# Fitting a minibinder to a cold shock protein

How can a helical binder cover exposed aromatic rings while accommodating the charged side chains around them? That is the problem posed by this site on the CspA-family cold shock protein of Corynebacterium otitidis, whose strands display tryptophan, phenylalanine and tyrosine beside loops carrying both acids and bases.

Target sequence: MPRGKVKWYDADKGFGFASNPGFEDVYIGKQVLPEGVDELFPGQRVEFDFASGRRGPQALRLAVLDKPRTPHHKHSPEELNSMIEDVVRLLEGGVQSQLRNGRFPGRKEGEQVAEILRAIAAELDR

Starting minibinder, 83 residues: GGADEEKEDLLMGAMMRAASRHPEEFMAFMERARRVARRLGLGDIKFEDMVEALLSNPEFLDEMEELAEPFPEFKRAAEEVKQ

This is the structural model for those sequences.
Amino acid sequence: MPRGKVKWYDADKGFGFASNPGFEDVYIGKQVLPEGVDELFPGQRVEFDFASGRRGPQALRLAVLDKPRTPHHKHSPEELNSMIEDVVRLLEGGVQSQLRNGRFPGRKEGEQVAEILRAIAAELDR
Amino acid sequence: GGADEEKEDLLMGAMMRAASRHPEEFMAFMERARRVARRLGLGDIKFEDMVEALLSNPEFLDEMEELAEPFPEFKRAAEEVKQ
Repeated sequence: MPRGKVKWYDADKGFGFASNPGFEDVYIGKQVLPEGVDELFPGQRVEFDFASGRRGPQALRLAVLDKPRTPHHKHSPEELNSMIEDVVRLLEGGVQSQLRNGRFPGRKEGEQVAEILRAIAAELDR
Repeated sequence: GGADEEKEDLLMGAMMRAASRHPEEFMAFMERARRVARRLGLGDIKFEDMVEALLSNPEFLDEMEELAEPFPEFKRAAEEVKQ
């Protein structure tokens, strides 16, 4: 299957184009985006099948080879470090103490810690 | 196929090549097309319906041809389908 890079994609209008090295650019319609993909970004590597007709090459299938990177962090390094300090305190001071005594933390305590952990993980996994 | 299908393919091909080669200018052109369509009472027209709308509405096609100076291939296609 041919491979190229996204030239551009407009999520509001639902179409864009990918390069096909040595050949015409390939139209990407909204209908060929993989499940869970609502946008494509310039430079993303893609793999596709296409049909050529009088209207030009149009993608029949598309797979994204690269995950998009977010353009910026939601938190400064100082804010992220503060979040980490907070969760370490909650883990050491509450959760681990209870686990050492053979008990799980209560639901509200667990939900609070889990929410902070998810936010930290999302920021680090960029 | 038929003459109507050939006209659709001609306009669609010209639009796809313009979008591929000049994306920022083409997006501006599409936004102008949407404003023209609303003024003419055609409502909001999606990209996939644009060619049918142009072929079905001669005033819309005429106005878009006038705005198509950055896209000589589209302008030629528009002139050709009016014949």

All structures and binding effects here are computed predictions, not measurements. Each trial alters the running best, initially the starting binder. Residues belong to the binder unless identified as the target's.

## Trial 1

A19→L enlarges a side chain in helix 1, and F47→M removes a ring from helix 3. Neither has known contacts, since the starting design cannot be placed reliably on the target. Is this variant a poorer binder than the running best?

No, it is predicted to be about equivalent. Its placement also remains uncertain, and neither substitution is kept.

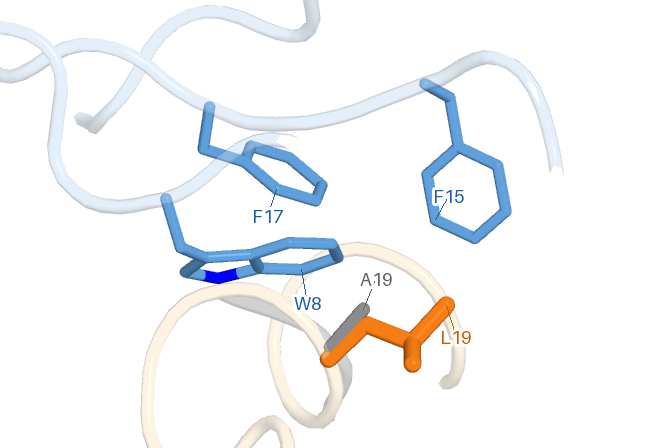
A19→L is shown with target W8, F15 and F17, with the old side chain gray, the new one orange and target residues blue. In every panel, a dashed line is a polar contact in that particular model; only those that persist from model to model count as bonds in the text.

## Trial 2

M16→E puts an acid in helix 1, while E31→D shortens one in helix 2. The original residues have no established partners. Is the variant worth synthesizing for tighter binding?

No, it is predicted to bind worse. There is no dependable complex to explain why, and the starting design stays.

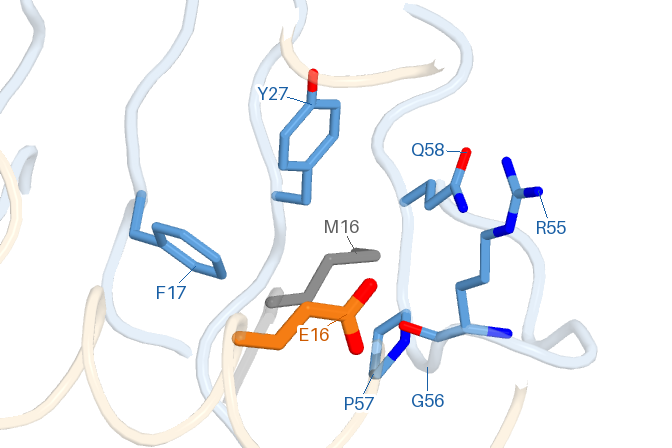
M16→E is shown with target F17, Y27, R55 and Q58.

## Trial 3

M16→I and S20→R in helix 1 accompany R34→I in helix 2, again with no earlier contacts to consult. Is the result better, worse or a tie?

Better, by prediction, and all three are carried forward. The binder now has a defined position: I16 rests against target F17 and Y27, while R20 lies along target F17 and D25 and hydrogen-bonds to the latter's backbone. I34 only grazes target K13. A branched hydrocarbon and arginine's long stem plausibly suit the exposed rings, though this trial cannot apportion credit.

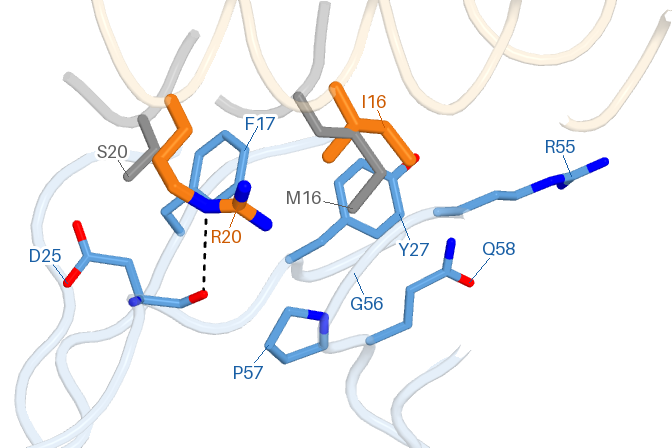
S20→R and M16→I are shown with target F17, D25 and Y27.

## Trial 4

A19→W, P23→V and F47→I span three helices. A19 touches target W8 and F17, P23 meets target W8, and F47 lies against target F15 and Y27. Would the binder bind better or worse afterward?

Far worse, the prediction says, and it loses its defined position. Tryptophan may crowd a space that fits alanine, but either other change could also disturb the aromatic contacts. None is kept.

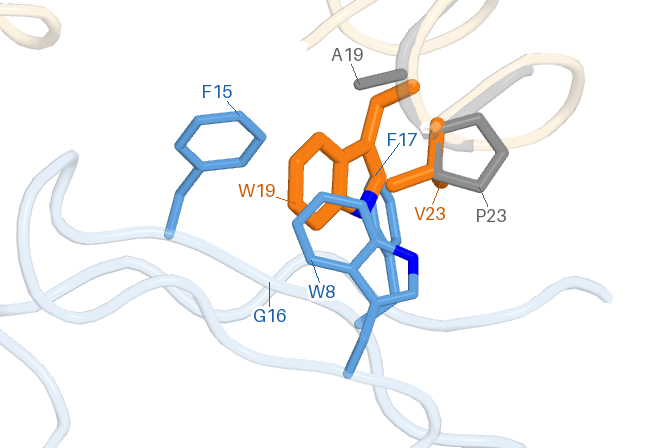
A19→W and P23→V are overlaid on the earlier design's pose, with target W8, F15 and F17.

## Trial 5

I16→M alters the contact with target F17 and Y27. Alongside it, M30→H and E31→R replace helix 2 residues that touch target K13, E31 through a salt bridge. Do these make a better binder?

No, a far worse one is predicted, with no reliable placement, and it is discarded. Arginine may repel the lysine that glutamate attracted, although the three effects cannot be separated.

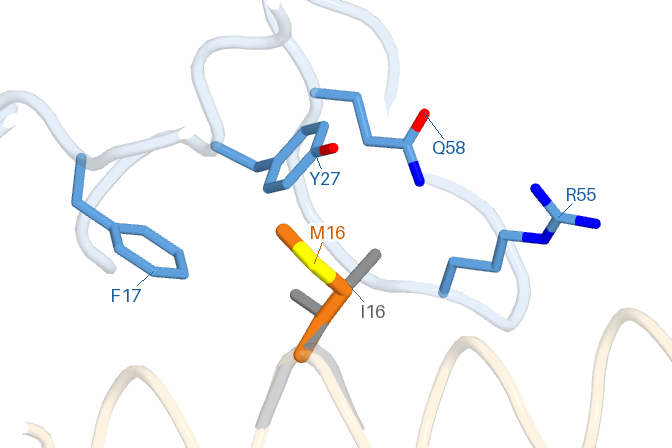
I16→M is overlaid on the earlier design's pose, with target F17, Y27, R55 and Q58.

## Trial 6

M12→V shortens a helix 1 side chain that rests against target R55. Is this a poorer binder than the running best?

Yes, it is modelled as far poorer, and its position becomes uncertain. Valine probably cannot reach along the arginine as methionine does, and it is also less favorable in a helix. M12 stays.

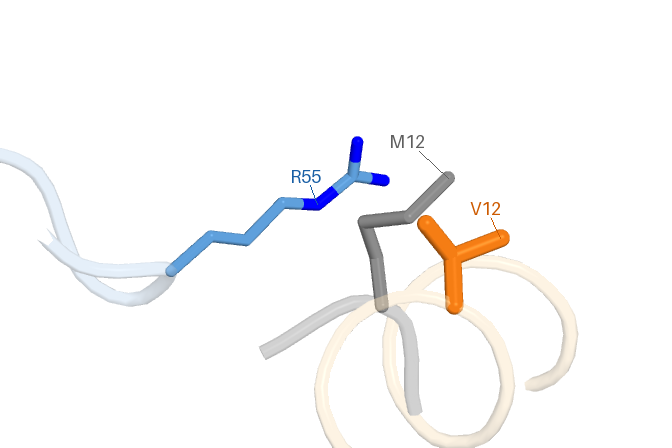
M12→V is shown with target R55.

## Trial 7

R20→E reverses the charge of the helix 1 residue that touches target F17 and hydrogen-bonds to the backbone of target D25. Is it worth making for tighter binding?

No, weaker binding is expected, so R20 stays. No clear arrangement emerges, but glutamate cannot donate arginine's hydrogen bond and may be repelled by target D25.

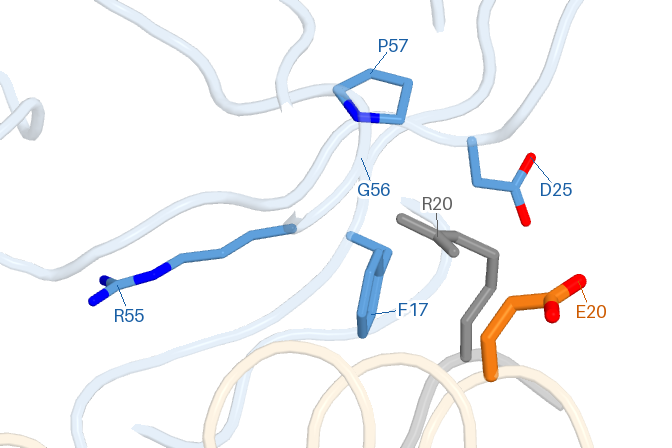
R20→E is overlaid on the earlier design's pose, with target F17, D25 and R55.

## Trial 8

K46→Q neutralizes a loop residue lying near the similarly positive target K30. Better, worse or a tie?

Far better in the prediction, making this the running best. Q46 hydrogen-bonds to target K30 and the backbone of target D12, and leans on target K13. That lysine also gains fuller contact with I34 and a backbone-to-backbone hydrogen bond with F47. The gain likely comes from replacing a repelling charge with an amide that can both donate and accept hydrogen bonds.

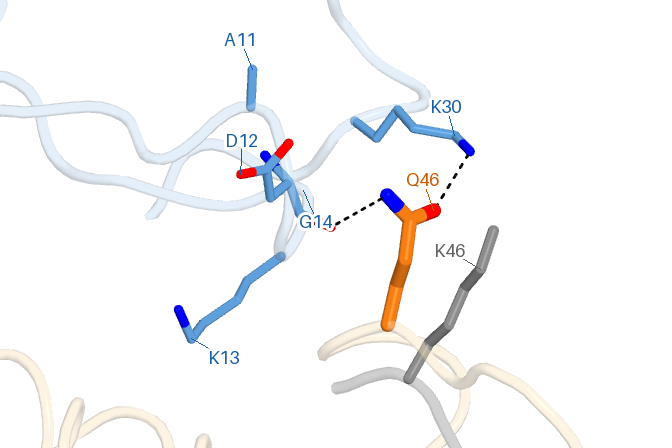
K46→Q is shown with target D12, K13 and K30.

## Trial 9

E6→W replaces a helix 1 acid that just brushes target R54. M27→H changes a helix 2 residue nestled among target W8, D10, K13 and F15. Would binding be better or worse?

Far worse, as computed, with no trustworthy placement, and both are dropped. Histidine's rigid, polar ring may fit poorly where methionine did, but the tryptophan could share the blame.

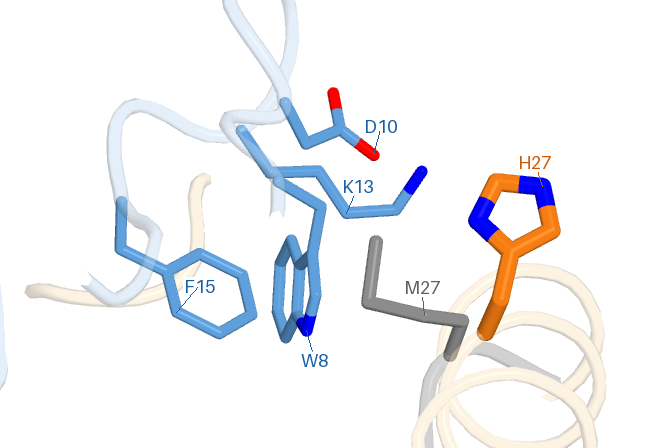
M27→H is shown with target W8, D10, K13 and F15.

## Trial 10

M30→A trims a helix 2 side chain that touches target K13. Does this improve the binder?

No, predicted binding is far worse, and M30 stays. Alanine still touches target K13, but I34 loses that contact and Q46 loses its bond to target D12. New contacts form from I16, R20 and F47 to target R55, E24 and K13, respectively. This rearrangement suggests that methionine's bulk supports the surrounding interface.

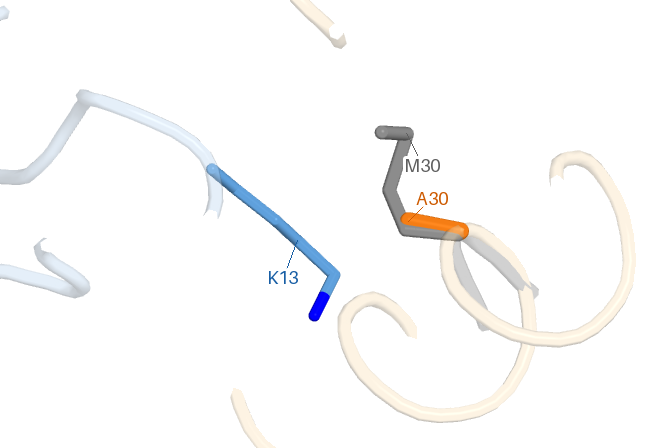
M30→A is shown with target K13.

## Trial 11

E8→D shortens a helix 1 acid that skims target R55, and P23→A replaces the helix 2 proline against target W8. Is this variant a poorer binder?

Yes, far poorer by prediction, and it is set aside. D8 gains a salt bridge to target R55 and A23 still meets target W8, while Q46 loses contact with target K13. These contacts hardly explain so large a decline. Proline may help shape the beginning of helix 2, but its effect is not isolated.

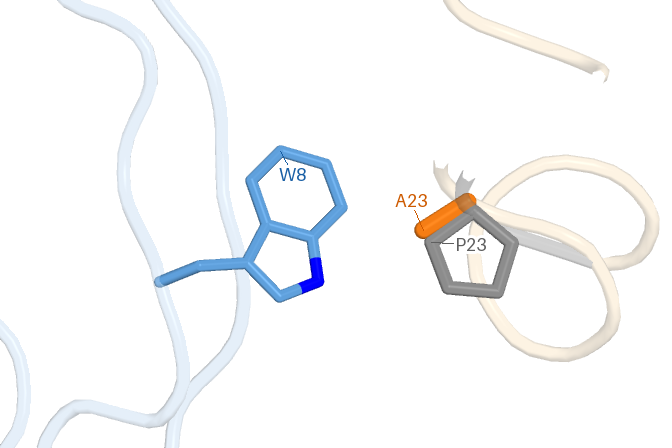
P23→A is shown with target W8.

## Trial 12

In helix 2, M27→L changes the residue among target W8, D10, K13 and F15, while E31→D shortens the acid paired with target K13. Is this variant worth synthesizing?

Yes, probably: it is predicted to bind better and becomes the running best. L27 keeps the same neighbors, and D31 keeps the salt bridge without lying against the lysine. Leucine may fill the space with less flexibility to lose, but neither substitution can be credited alone.

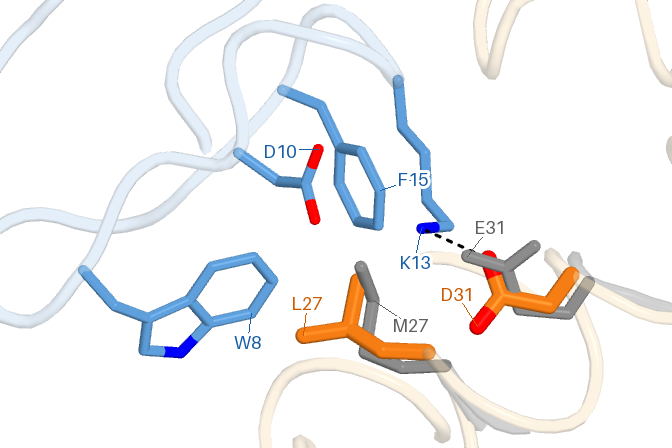
M27→L and E31→D are shown with target W8, D10, K13 and F15.

## Trial 13

Q46→M removes the loop amide that touches target K13 and hydrogen-bonds to target D12 and K30. Is that better, worse or a tie?

About a tie, as modelled, so Q46 stays. Methionine lies against target K13 and K30 without those hydrogen bonds. Nonpolar contact may compensate, or removing the original positive charge may be what matters most here.

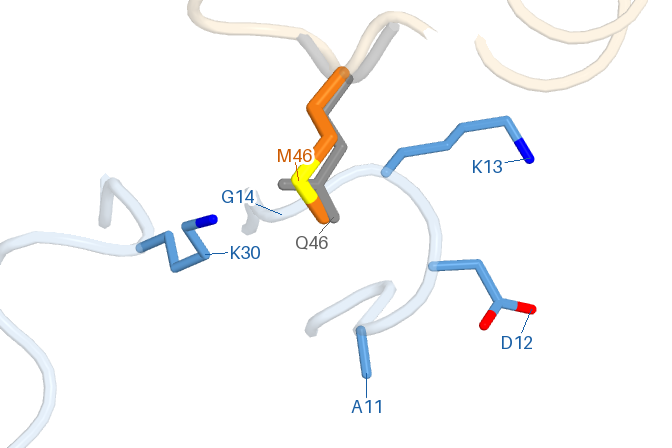
Q46→M is shown with target D12, K13 and K30.

## Trial 14

I16→M restores the original helix 1 residue where isoleucine now meets target F17, Y27 and Q58. Would binding strengthen or weaken?

It is expected to weaken, so I16 stays. Methionine retains target Y27 and Q58 but trades target F17 for R55. Isoleucine's compact branch seems better suited to covering both rings.

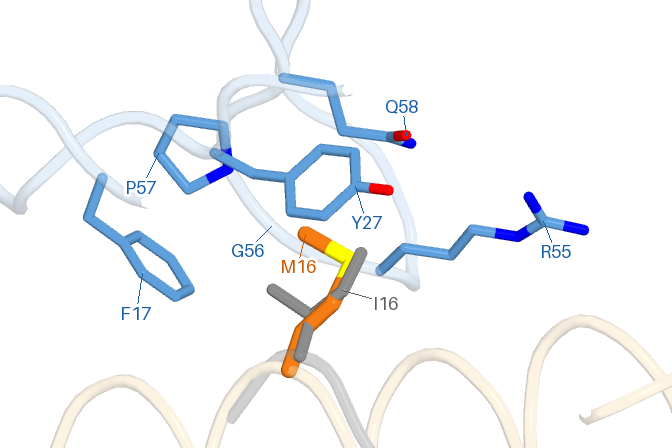
I16→M is shown with target F17, Y27, R55 and Q58.

## Trial 15

I16→M, at that same aromatic contact, is paired with R17→K, which replaces a helix 1 arginine hydrogen-bonded to the backbone of target R54. Does the pair make a better binder?

No, a far worse one is predicted, and it is not kept. M16 again leaves target F17, and K17 finds no lasting partner. R20 gains contact with target E24, but D9 loses its salt bridge to target R54, and A19 and Q46 part from target F15 and K13, respectively. The steeper decline than with I16→M alone suggests that lysine cannot replace arginine's reach and bonding geometry.

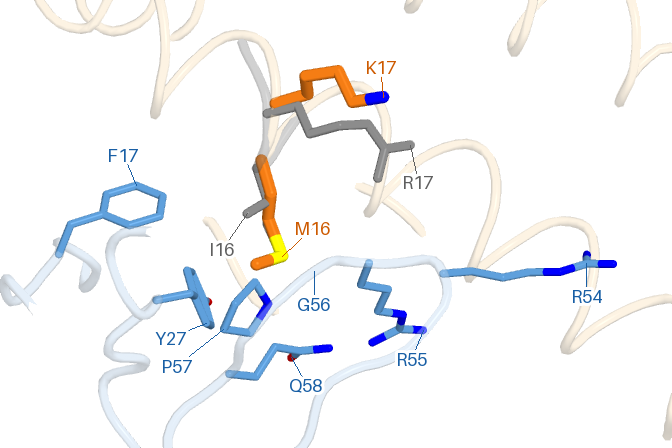
I16→M and R17→K are shown with target F17, Y27, R54 and R55.

## Trial 16

R17→F puts a ring in place of the arginine bonded to the backbone of target R54. Is this a poorer binder than the running best?

Yes, computed binding is far poorer, and R17 stays. Phenylalanine makes no persistent target contact, and I16 loses target Q58. The likely cause is that the ring cannot donate the hydrogen bond to this target loop.

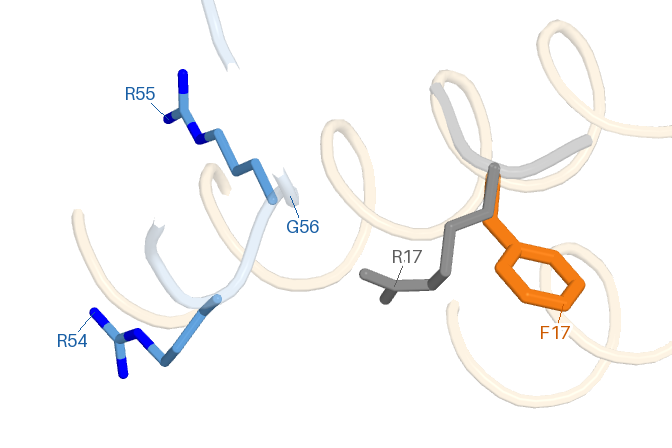
R17→F is shown with target R54, R55 and G56.

## Trial 17

F47→I removes the helix 3 ring that meets target F15 and Y27, at a residue whose backbone bonds to that of target K13. Is it worth making for tighter binding?

No, it is expected to bind far worse, so F47 stays. Isoleucine touches target K13 and F15 but loses target Y27 and the backbone bond, and D9's salt bridge to target R54 also disappears. Hydrophobicity alone seems insufficient without the ring's reach and shape.

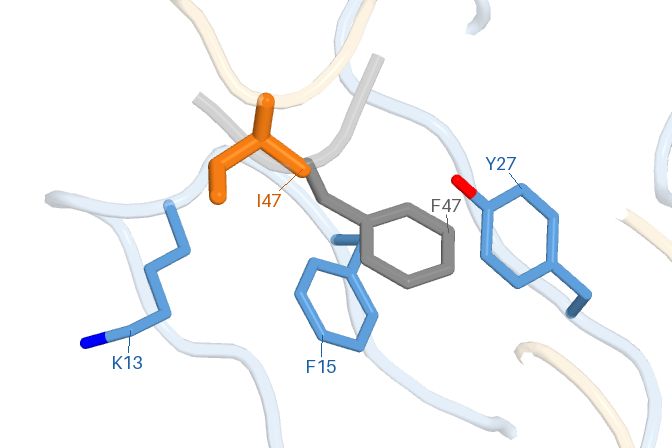
F47→I is shown with target K13, F15 and Y27.

## Trial 18

F47→R offers a long, positive side chain in place of the ring against target F15 and Y27. Better, worse or a tie?

Far worse, by prediction, and it is not kept. No reliable complex forms in the calculation, perhaps because arginine disrupts the aromatic cluster and brings like charge toward target K13.

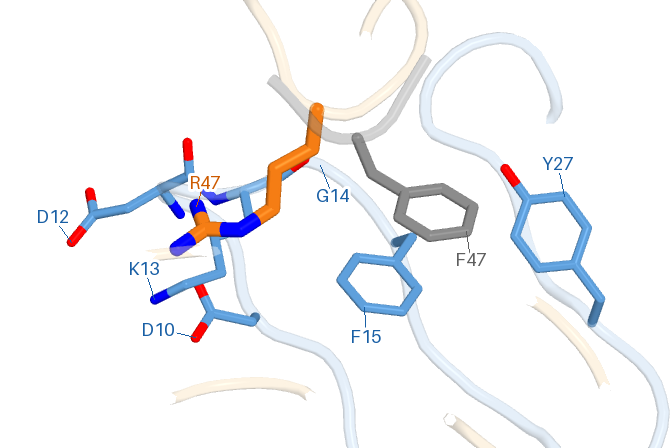
F47→R is overlaid on the earlier design's pose, with target K13, F15 and Y27.

## What this target wants from a binder

The overall best comes from trial 12 and is predicted to bind far better than the start, with a well-defined interface. It carries M16→I, S20→R, M27→L, E31→D, R34→I and K46→Q.

Final sequence: GGADEEKEDLLMGAMIRAARRHPEEFLAFMDRAIRVARRLGLGDIQFEDMVEALLSNPEFLDEMEELAEPFPEFKRAAEEVKQ

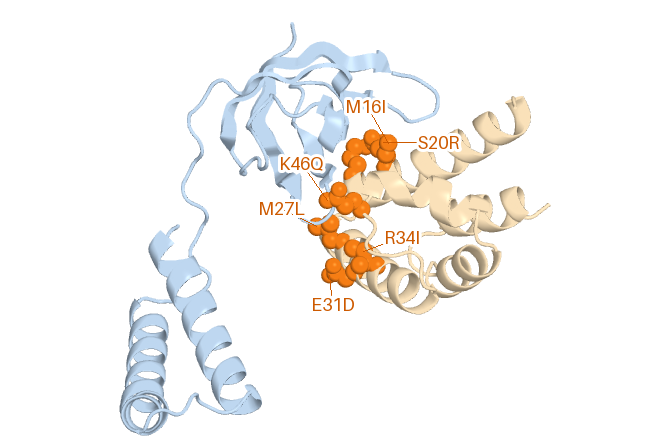
The final complex shows the target in pale blue and the binder in pale orange, with side chains that differ from the start as orange spheres.

The predictions favor a closely fitted nonpolar cover for the target's rings. Branched I16 spans target F17 and Y27, aromatic F47 spans target F15 and Y27, and L27 reaches target W8 and F15. Small A19, P23 and F26 complete this surface, although these three and L27 are never varied alone.

Around the rings, they favor side chains matched to the target's loops. M30 and I34 flank target K13 while acidic D31 pairs with its charge, and position 46 does well with neutral glutamine or methionine. D9 pairs with target R54 and R55, and long M12 lies against the latter. Arginine suits position 17, bonding to the backbone of target R54, and position 20, touching target F17 and pairing with target E24.

The predictions argue against lysine at 46, glutamate at 20, shorter side chains at 12 or 30, and replacing R17 or F47. They also warn against judging by one contact, since a variant can keep a neighbor or gain a salt bridge and still fare much worse overall.